Biochemist: The target is a RidA family protein from Streptomyces, and the binder is a nanobody.
Target sequence: MSAVRRVSTGAPWEELFGYSRAVELPGGLVLVSGCTSVIDGEIADGTPYEQAVNSFNVAIAALKELGLDASHVVRTRMYLTHARDVDEVGRAHKELFDEVRPVASMIIVSGFVDPRLVVEVEVEAHRGDSV
Starting binder sequence: QVQLQESGGGLVQAGGSLRLSCAASGRIYSNMLLGWFRQAPGTEREFVAAIELSSGSTYYADSVKGRFTISIDKAKNTVYLQMNSLKPEDTAVYYCAAIIILFSANDIYYWGQGTQVTVSS

Predicted complex (target, then binder):
Amino acid sequence: MSAVRRVSTGAPWEELFGYSRAVELPGGLVLVSGCTSVIDGEIADGTPYEQAVNSFNVAIAALKELGLDASHVVRTRMYLTHARDVDEVGRAHKELFDEVRPVASMIIVSGFVDPRLVVEVEVEAHRGDSV
Amino acid sequence: QVQLQESGGGLVQAGGSLRLSCAASGRIYSNMLLGWFRQAPGTEREFVAAIELSSGSTYYADSVKGRFTISIDKAKNTVYLQMNSLKPEDTAVYYCAAIIILFSANDIYYWGQGTQVTVSS
């Protein structure tokens, strides 16, 4: 009905498996698929801090394809495989979003499909007016 | 975790055929895709063909439909690319890929080392 804008990675799998990198809904809500520390299809394994930065940068790049950036982020979710990593991931989040201050969650999960990945993130953004 | 070994590249005349092989070993997921990408000098790596390990469903880039056929020997975890009616524009390094679809913004790819295919006129 109304125009839903989609961001695609260009991979044929998105149509085959029915998913998108990001979607923007009427009214300006933007949802970005979960992101991990995968760059150009390859795992960039590193510290939990480095993986968090990489993962958020993937999400922010998807927002930039819609003409948005980190300042539009209203919610973050951080999924970690180890509770001991909360300080490193929290530092990455603060460095990226200290001025934006989205609502946020940090959740411990049992793992990801490749054990080198220790962080996954999701973001939600809103195009609408800032304050 | 997945290791991929390509073979079968070489020099061939336009209109000819080649068959590429890729043996997968290590951690194999039943929901994995196996396939082929190619890269010519000065271009981006492009998708060629893929096959779902579990279902056998096949997928092809438009540029190769009708000329290339992907198949799998599940017992050997080996995927094959039969390339017929080859054209000079098919000249590239062909990479075997194992692809794990995560329903995420960045799916995971494991790459082979590549095998050169050269199609002369």
């Amino acid at each position: 009905m109304s125009a839903v804008r989609r961001v695609s990675t260009g991979a044929p799998w998105e149509e085959l498996f029915g998913y998108s990198r990001a979607v923007e809904l009427p009214g300006g809500l933007v949802l970005v698929s979960g992101c991990t520390s995968v760059i150009d299809g390859e795992i960039a394994d590193g510290t939990p801090y480095e993986q968090a930065v990489n993962s958020f940068n993937v999400a922010i790049a998807a927002l930039k394809e819609l003409g948005l950036d980190a300042s539009h982020v209203v919610r973050t979710r951080m999924y970690l495989t180890h509770a001991r990593d909360v300080d490193e991931v929290g530092r990455a989040h603060k460095e990226l979003f200290d001025e934006v201050r989205p609502v946020a969650s940090m959740i411990i999960v049992s793992g990801f499909v490749d054990p080198r990945l220790v962080v996954e993130v999701e973001v939600e953004a809103h195009r609408g007016d800032s304050v | 975790q997945v290791q991929l070994q390509e073979s079968g590249g070489g020099l061939v005349q336009a209109g000819g055929s080649l068959r590429l092989s890729c043996a997968a070993s290590g951690r194999i997921y039943s929901n994995m895709l196996l396939g082929w990408f190619r890269q010519a000098p000065g271009t981006e790596r492009e998708f060629v063909a893929a096959i779902e390990l579990s279902s056998g469903s096949t997928y092809y880039a438009d540029s190769v439909k009708g000329r290339f056929t992907i198949s799998i020997d599940k017992a050997k975890n080996t995927v094959y690319l039969q390339m017929n009616s080859l054209k000079p524009e098919d000249t590239a390094v062909y990479y075997c890929a194992a692809i794990i679809i995560l329903f995420s913004a960045n799916d995971i790819y494991y790459w082979g080392q590549g095998t050169q295919v050269t199609v002369s006129s």
Every structure and every verdict on binding here is computed; none comes from a measurement. Take Ile101 to Asn with Leu102 to Met, both in the binder's CDR3. Ile101 packs against the target's Trp13, Phe17 and Tyr19, and Leu102 against its Val113. Would ordering this pair be expected to give me a better binder than I have now?

Structural biologist: No, an equivalent binder is predicted, so the starting design remains the template. Asn101 keeps only Phe17, while Met102 stays on Val113. Binder Tyr109 gains packing on Trp13, which may offset the loss, and binder Trp111 leaves the target's Glu42.

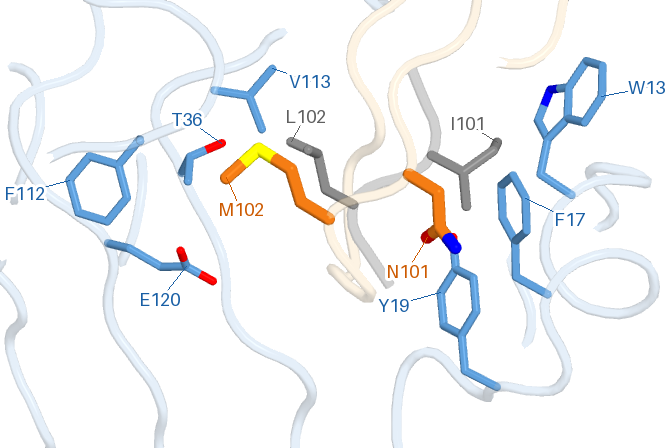
Ile101 to Asn and Leu102 to Met, with the old side chains gray, the new ones orange and the target's residues, including Trp13, Phe17, Tyr19 and Val113, blue. Dashes in these pictures mark polar contacts in a single prediction; the description keeps to bonds found in a majority of the models.

Biochemist: Next, Phe103 to Gln with Ser104 to Ile, also in CDR3. Phe103 packs on the target's Phe17 and Tyr19; Ser104 only grazes Tyr19, Ser33, Gly34 and Glu120. Does the pair improve predicted complementarity at the interface?

Structural biologist: No, binding is predicted to worsen, and the template stays. Neither new residue can be placed with confidence, so there are no new contacts to read. Glutamine lacks the aromatic ring that Phe103 offers two aromatic target residues, a possible reason, but the pair doesn't separate the two changes.

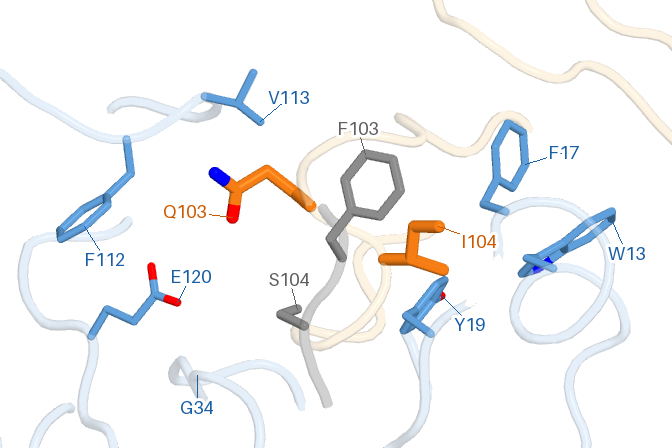
Phe103 to Gln and Ser104 to Ile, with the variant laid onto the earlier design's pose near the target's Phe17, Tyr19 and Gly34.

Biochemist: Now Glu52 to Arg in CDR2 with Leu102 to Asp in CDR3. Glu52 lightly touches the target's Phe17, and Leu102 packs on Val113. Is this variant predicted to be a weaker or stronger partner?

Structural biologist: Stronger, by prediction, and it becomes the new template, carrying Arg52 and Asp102. The contacts don't explain why. Arg52 still just touches Phe17, and Asp102 still packs on Val113 but sits near Glu120, a like charge. Binder Asp107 now packs on Trp13 and Ile108 on Val38, yet Tyr29 loses its hydrogen bond to the backbone of Val113, Asp107 its bond to Tyr19, and Tyr109 its packing on Gly41.

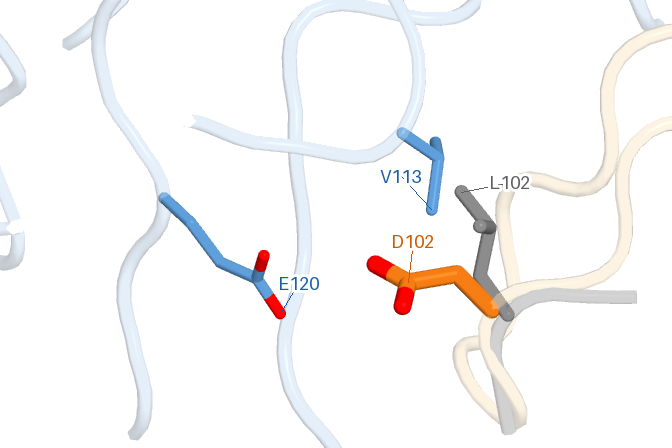
Leu102 to Asp, shown with the target's Val113 and Glu120.

Biochemist: Briefly: Tyr29 to Lys in CDR1 with Asp107 to Lys in CDR3, and predicted binding? Tyr29 now packs on the target's Pro115, and Asp107 on its Trp13.

Structural biologist: No real effect is predicted; the template stays. Lys29 forms a salt bridge with the target's Asp114, and Lys107 keeps Trp13 and adds a hydrogen bond to Tyr19. Binder Asn106 loses its hydrogen bond to the backbone of Val38, so gains and losses may cancel.

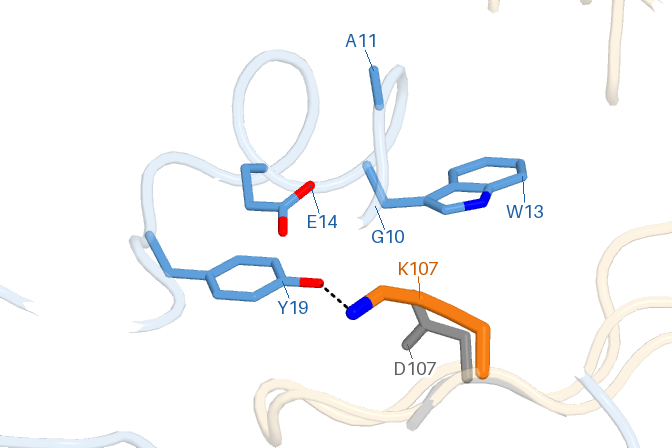
Asp107 to Lys, shown with the target's Trp13, Glu14 and Tyr19.

Biochemist: Consider Asn31 to Ile in CDR1 with Tyr109 to His in CDR3. Asn31 barely reaches the target's Val113. Tyr109 hydrogen-bonds to Trp13 and makes a backbone-to-backbone hydrogen bond with Gly41. Does this pair weaken or strengthen the modelled grip?

Structural biologist: It weakens it, by a large predicted margin, and the template stays. Neither new residue has a reliable position. Histidine is smaller than tyrosine and lacks its hydroxyl, which may matter at 109, though the pair can't show which change does the harm.

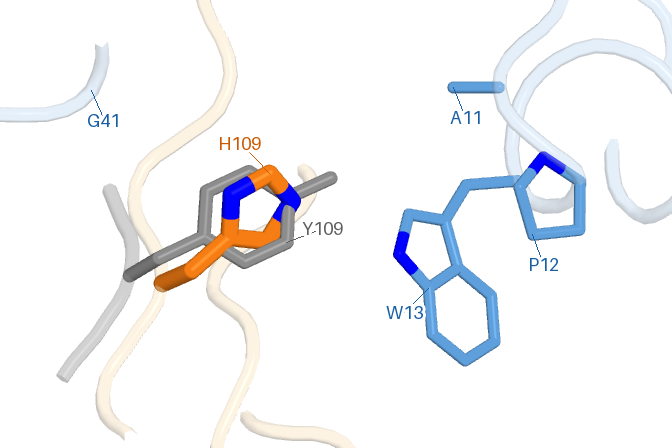
Tyr109 to His, shown with the target's Pro12, Trp13 and Gly41.

Biochemist: Then Asp102 to Asn with Asn106 to Phe, both in CDR3. Asp102 packs on the target's Val113 near Glu120. Asn106 packs on Val38 and hydrogen-bonds to the backbone of Thr36 and Val38. Would this be expected to give me a better binder?

Structural biologist: No, a worse one is predicted, and the template stays. Asn102 keeps Val113 and gains a hydrogen bond to Thr36. Phe106 packs on Val38 and Val58 without the old hydrogen bonds. A bulky, nonpolar side chain may suit that polar backbone poorly, but the changes came together.

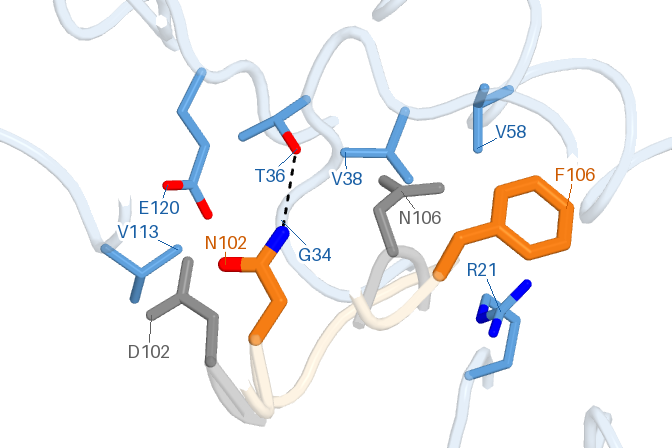
Asp102 to Asn and Asn106 to Phe, shown with the target's Thr36, Val38, Val58 and Val113.

Biochemist: What about Asn106 to Gly alone, removing the side chain that bonds to the backbone of Thr36 and Val38? Does it improve predicted complementarity?

Structural biologist: No, binding is predicted to be unchanged, and the template stays. Gly106 just brushes Val38. Binder Ser104 moves from Gly34 to pack on Tyr19, and it hydrogen-bonds to the backbone of Ser20 and, through its own backbone, to Arg21. Those new contacts may compensate.

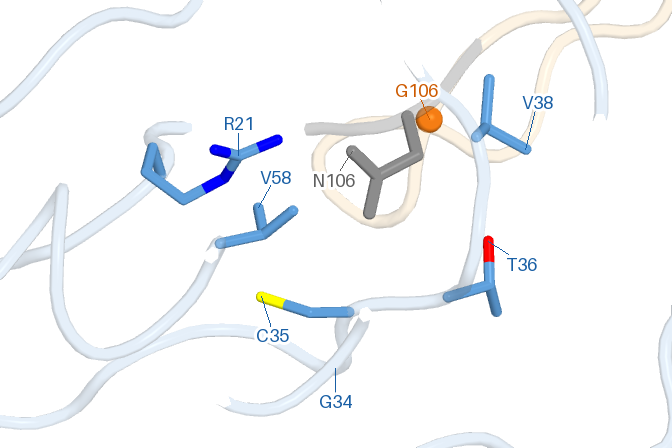
Asn106 to Gly, shown with the target's Thr36, Val38 and Val58.

Biochemist: Tyr109 to Leu, alone. Tyr109 still has its hydrogen bonds to the target's Trp13 and Gly41. Is the variant predicted to be a weaker or stronger partner?

Structural biologist: Weaker, on the prediction, so the template stays. Leu109 makes neither hydrogen bond and only touches Gly41, although binder Asn106 gains packing on Cys35 and Thr36. Leucine has neither tyrosine's hydroxyl nor its ring, a likely reason.

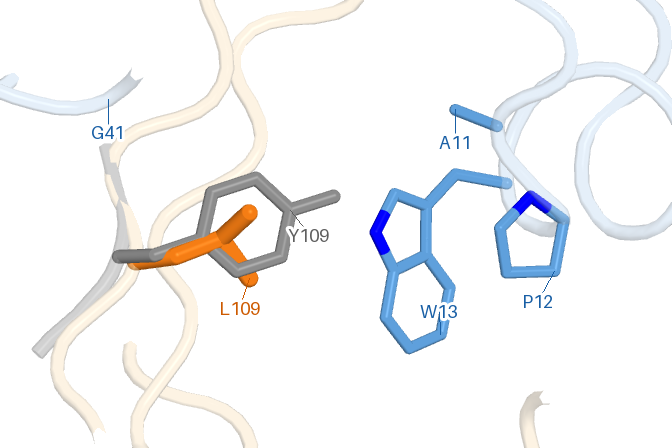
Tyr109 to Leu, shown with the target's Pro12, Trp13 and Gly41.

Biochemist: Briefly: Ile101 to Val with Phe103 to Tyr in CDR3, and predicted binding? Ile101 packs on the target's Trp13 and Phe17, and Phe103 on Phe17 and Tyr19.

Structural biologist: Improved, by prediction, and this pair becomes part of the template. Val101 packs on Trp13, Phe17 and Tyr19, while Tyr103 keeps both of its partners. Binder Leu33 gains Phe17 and Ala50 gains Trp13. The smaller valine may let neighbors settle closer, but neither change can be credited alone.

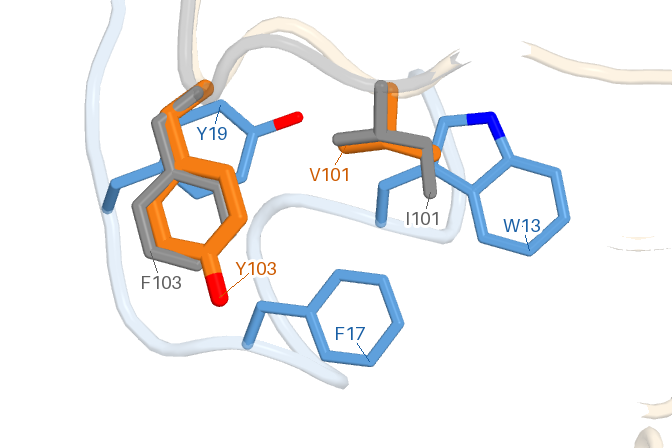
Ile101 to Val and Phe103 to Tyr, shown with the target's Trp13, Phe17 and Tyr19.

Biochemist: Now Val101 to Phe, where valine touches the target's Trp13, Phe17 and Tyr19. Does that weaken or strengthen the modelled grip?

Structural biologist: It weakens it, according to the prediction, and the template stays. Phe101 reaches the same three residues, but binder Ala50 loses Trp13. The extra bulk may crowd its neighbor.

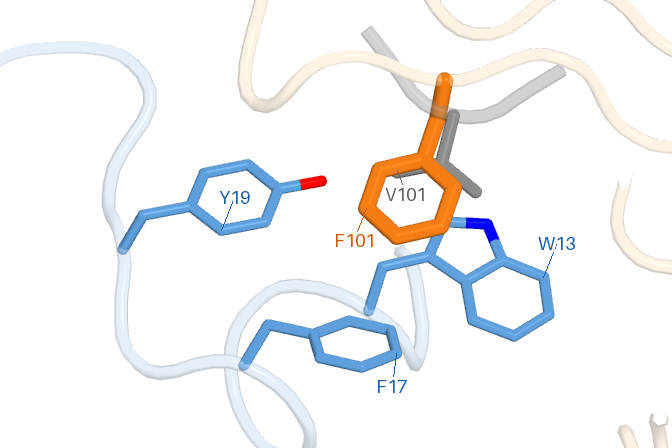
Val101 to Phe, shown with the target's Trp13, Phe17 and Tyr19.

Biochemist: Asn31 to His in CDR1, alone. Asn31 only grazes the target's Val113. Would I expect a better binder than I have now?

Structural biologist: Yes, a far better one is predicted, and His31 joins the template. Its side chain hydrogen-bonds to the backbone of Val113, a polar contact asparagine wasn't making, and that probably helps. Binder Tyr110 loses its hydrogen bond to Asp114.

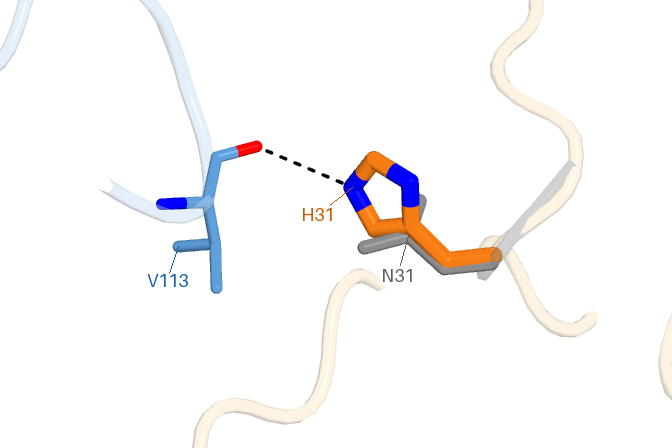
Asn31 to His, shown with the target's Val113.

Biochemist: Asn106 to Leu with Tyr110 to Trp, both in CDR3. Asn106 packs on the target's Thr36 and Val38 and hydrogen-bonds to their backbone; Tyr110 now hydrogen-bonds to Arg116. Does the pair improve predicted complementarity?

Structural biologist: No, binding is predicted to worsen greatly, and the template stays. Leu106 packs on Cys35, Thr36, Val38 and Val58 but makes no hydrogen bond, and Trp110 merely touches Asp114 and Arg116. Greasy contact may not repay the lost polar ones, though the two changes aren't separated.

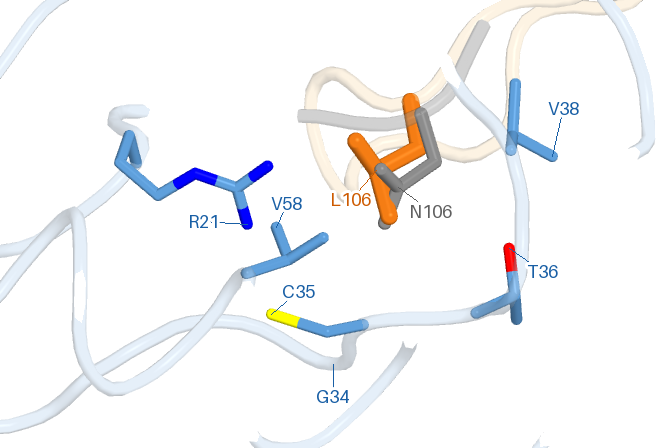
Asn106 to Leu, shown with the target's Cys35, Thr36, Val38 and Val58.

Biochemist: Asp107 to Asn, alone, with Asp107 packing on the target's Trp13. Is it predicted to be a weaker or stronger partner?

Structural biologist: Apparently neither, so the template stays. Asn107 keeps Trp13 and adds a hydrogen bond to Tyr19, yet no gain is predicted. The contacts don't say why.

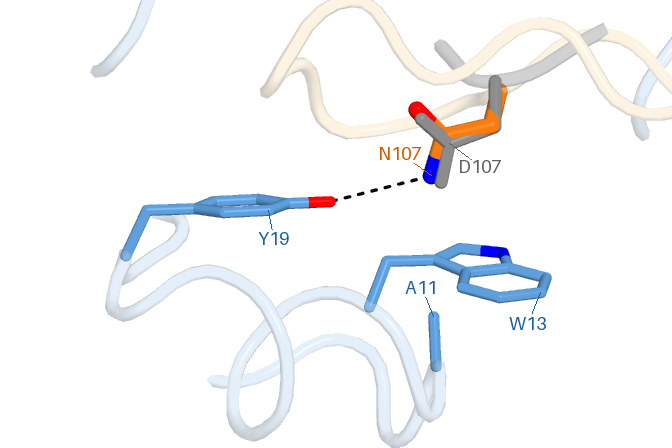
Asp107 to Asn, shown with the target's Trp13 and Tyr19.

Biochemist: Briefly: Arg52 to Asn in CDR2 with Ile99 to Tyr in CDR3, and predicted binding? Arg52 lightly touches the target's Phe17, and Ile99 packs on Trp13.

Structural biologist: Badly impaired, by prediction; the template stays. Asn52 has no steady contact. Tyr99 keeps Trp13 and gains a hydrogen bond to Tyr19, but binder Val101 and Asp107 lose Trp13 and Phe47 loses Pro12. Binder Tyr109 gains packing on Gly41, while Arg27 nears Arg116, a like charge. Tyrosine's size may be displacing neighbors, but the pair leaves that open.

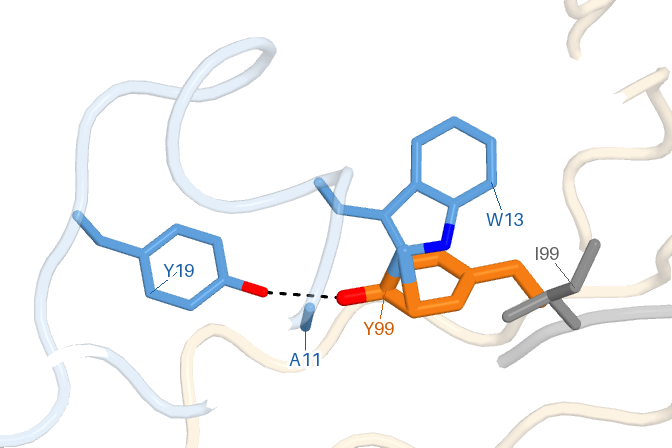
Ile99 to Tyr, shown with the target's Ala11, Trp13 and Tyr19.

Biochemist: Asn106 to Met with Ile108 to Leu in CDR3. Asn106 has its packing and hydrogen bonds at the target's Thr36 and Val38; Ile108 packs on Val38 and Ile43. Does this weaken or strengthen the modelled grip?

Structural biologist: It weakens it, with a large predicted drop, and the template stays. Met106 packs on Cys35, Val38 and Val58 without hydrogen bonds, and Leu108 keeps its partners and adds Glu42. Again a nonpolar side chain at 106 may be the problem, but Leu108 can't be excluded.

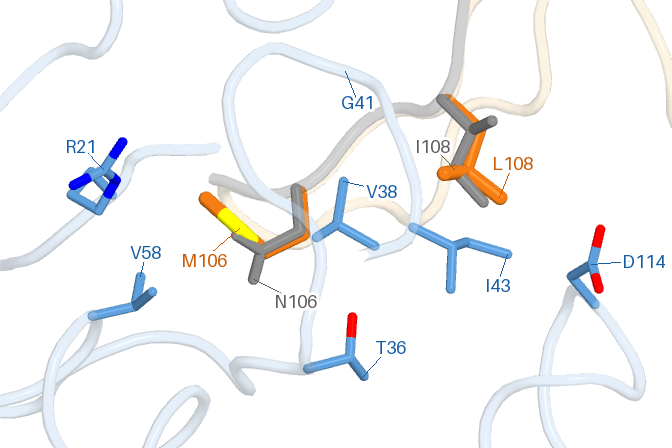
Asn106 to Met and Ile108 to Leu, shown with the target's Thr36, Val38, Ile43 and Val58.

Biochemist: His31 to Leu in CDR1 with Ser104 to Trp in CDR3. His31 hydrogen-bonds to the backbone of the target's Val113; Ser104 lightly touches Thr9, Tyr19, Ser33 and Gly34. Would this be expected to give a better binder?

Structural biologist: No, a far worse one is predicted, and the template stays. Leu31 has no steady target contact, while Trp104 makes a backbone-to-backbone hydrogen bond with Gly34. Leucine's side chain cannot hydrogen-bond, which probably costs something, but tryptophan's bulk may contribute too.

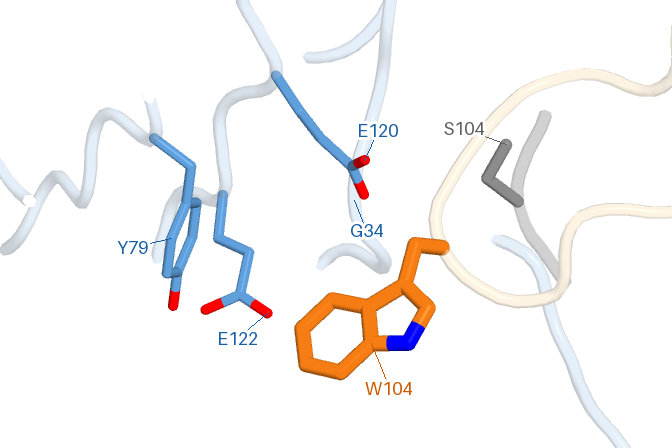
Ser104 to Trp, with the old binder laid onto the new pose near the target's Gly34, Tyr79 and Glu120.

Biochemist: Ile108 to Asp with Tyr109 to Ala in CDR3. Ile108 packs on the target's Val38 and Ile43, and Tyr109 hydrogen-bonds to Trp13 and Gly41. Does the pair improve predicted complementarity?

Structural biologist: No, binding is predicted to worsen greatly, and the template stands. The modelled pose shifts. Asp108 keeps only Val38, and Ala109 just touches Trp13. Binder Phe47 loses Pro12 and Trp13, and Ile100 loses Val113. Binder Tyr29 gains packing on Ile43 and a hydrogen bond to its backbone, and Gln1 a backbone hydrogen bond to Glu42. Losing a large aromatic and a nonpolar side chain together may loosen the fit.

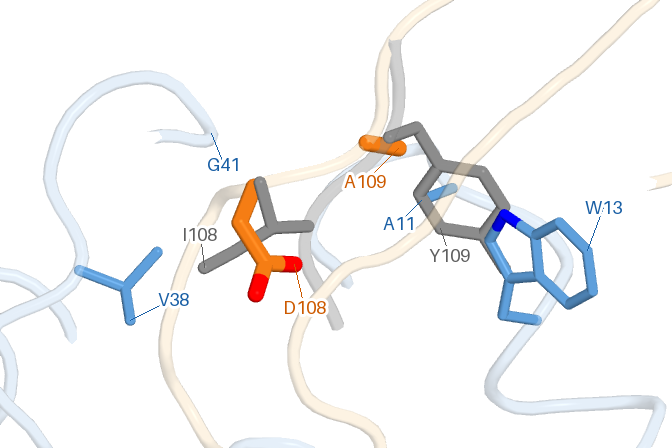
Ile108 to Asp and Tyr109 to Ala, with the old binder laid onto the new pose near the target's Trp13, Val38 and Gly41.

Biochemist: So which design is best overall, and how does it differ from the start?

Structural biologist: The template with His31, Arg52, Val101, Asp102 and Tyr103, predicted to bind far better than the starting design.
Best binder sequence: QVQLQESGGGLVQAGGSLRLSCAASGRIYSHMLLGWFRQAPGTEREFVAAIRLSSGSTYYADSVKGRFTISIDKAKNTVYLQMNSLKPEDTAVYYCAAIIVDYSANDIYYWGQGTQVTVSS

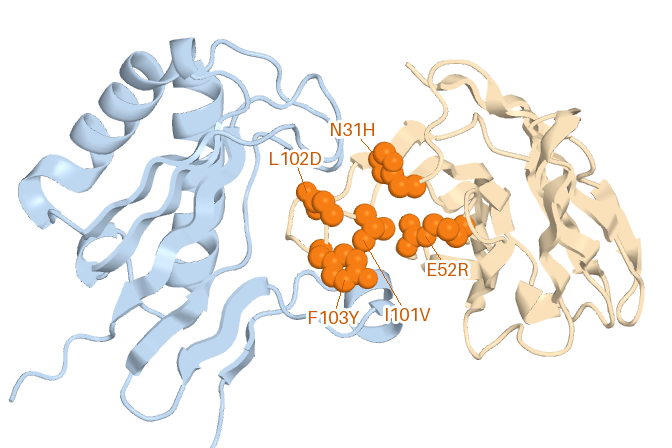
The whole final complex, with the target pale blue, the binder pale orange and the side chains that differ from the start as orange spheres.

Biochemist: What does this target want from a binder?

Structural biologist: The predictions favor a mostly nonpolar surface around the target's Trp13, built by binder Leu33, Phe37, Phe47, Ile99 and Val101. At 101, keep the side chain modest: phenylalanine alone is predicted to hurt. At 103, an aromatic facing Phe17 and Tyr19 looks sensible, though glutamine was tested only alongside another change.

Keep Tyr109, which bonds to Trp13 and Gly41. Leucine alone is predicted to be worse, and the pairs with histidine or alanine there also fall. Keep His31 for the backbone of Val113; it has the clearest single-change support.

At 106, asparagine suits the backbone of Thr36 and Val38. Glycine is predicted to be tolerated, so those bonds aren't indispensable, but avoid large nonpolar residues: phenylalanine, leucine and methionine all appear in weaker pairs. Ile108, against Val38 and Ile43, is best left alone, with the same caution about pairs. Position 107 looks permissive. Arg52 and Asp102 arrived together, so their separate value remains unknown.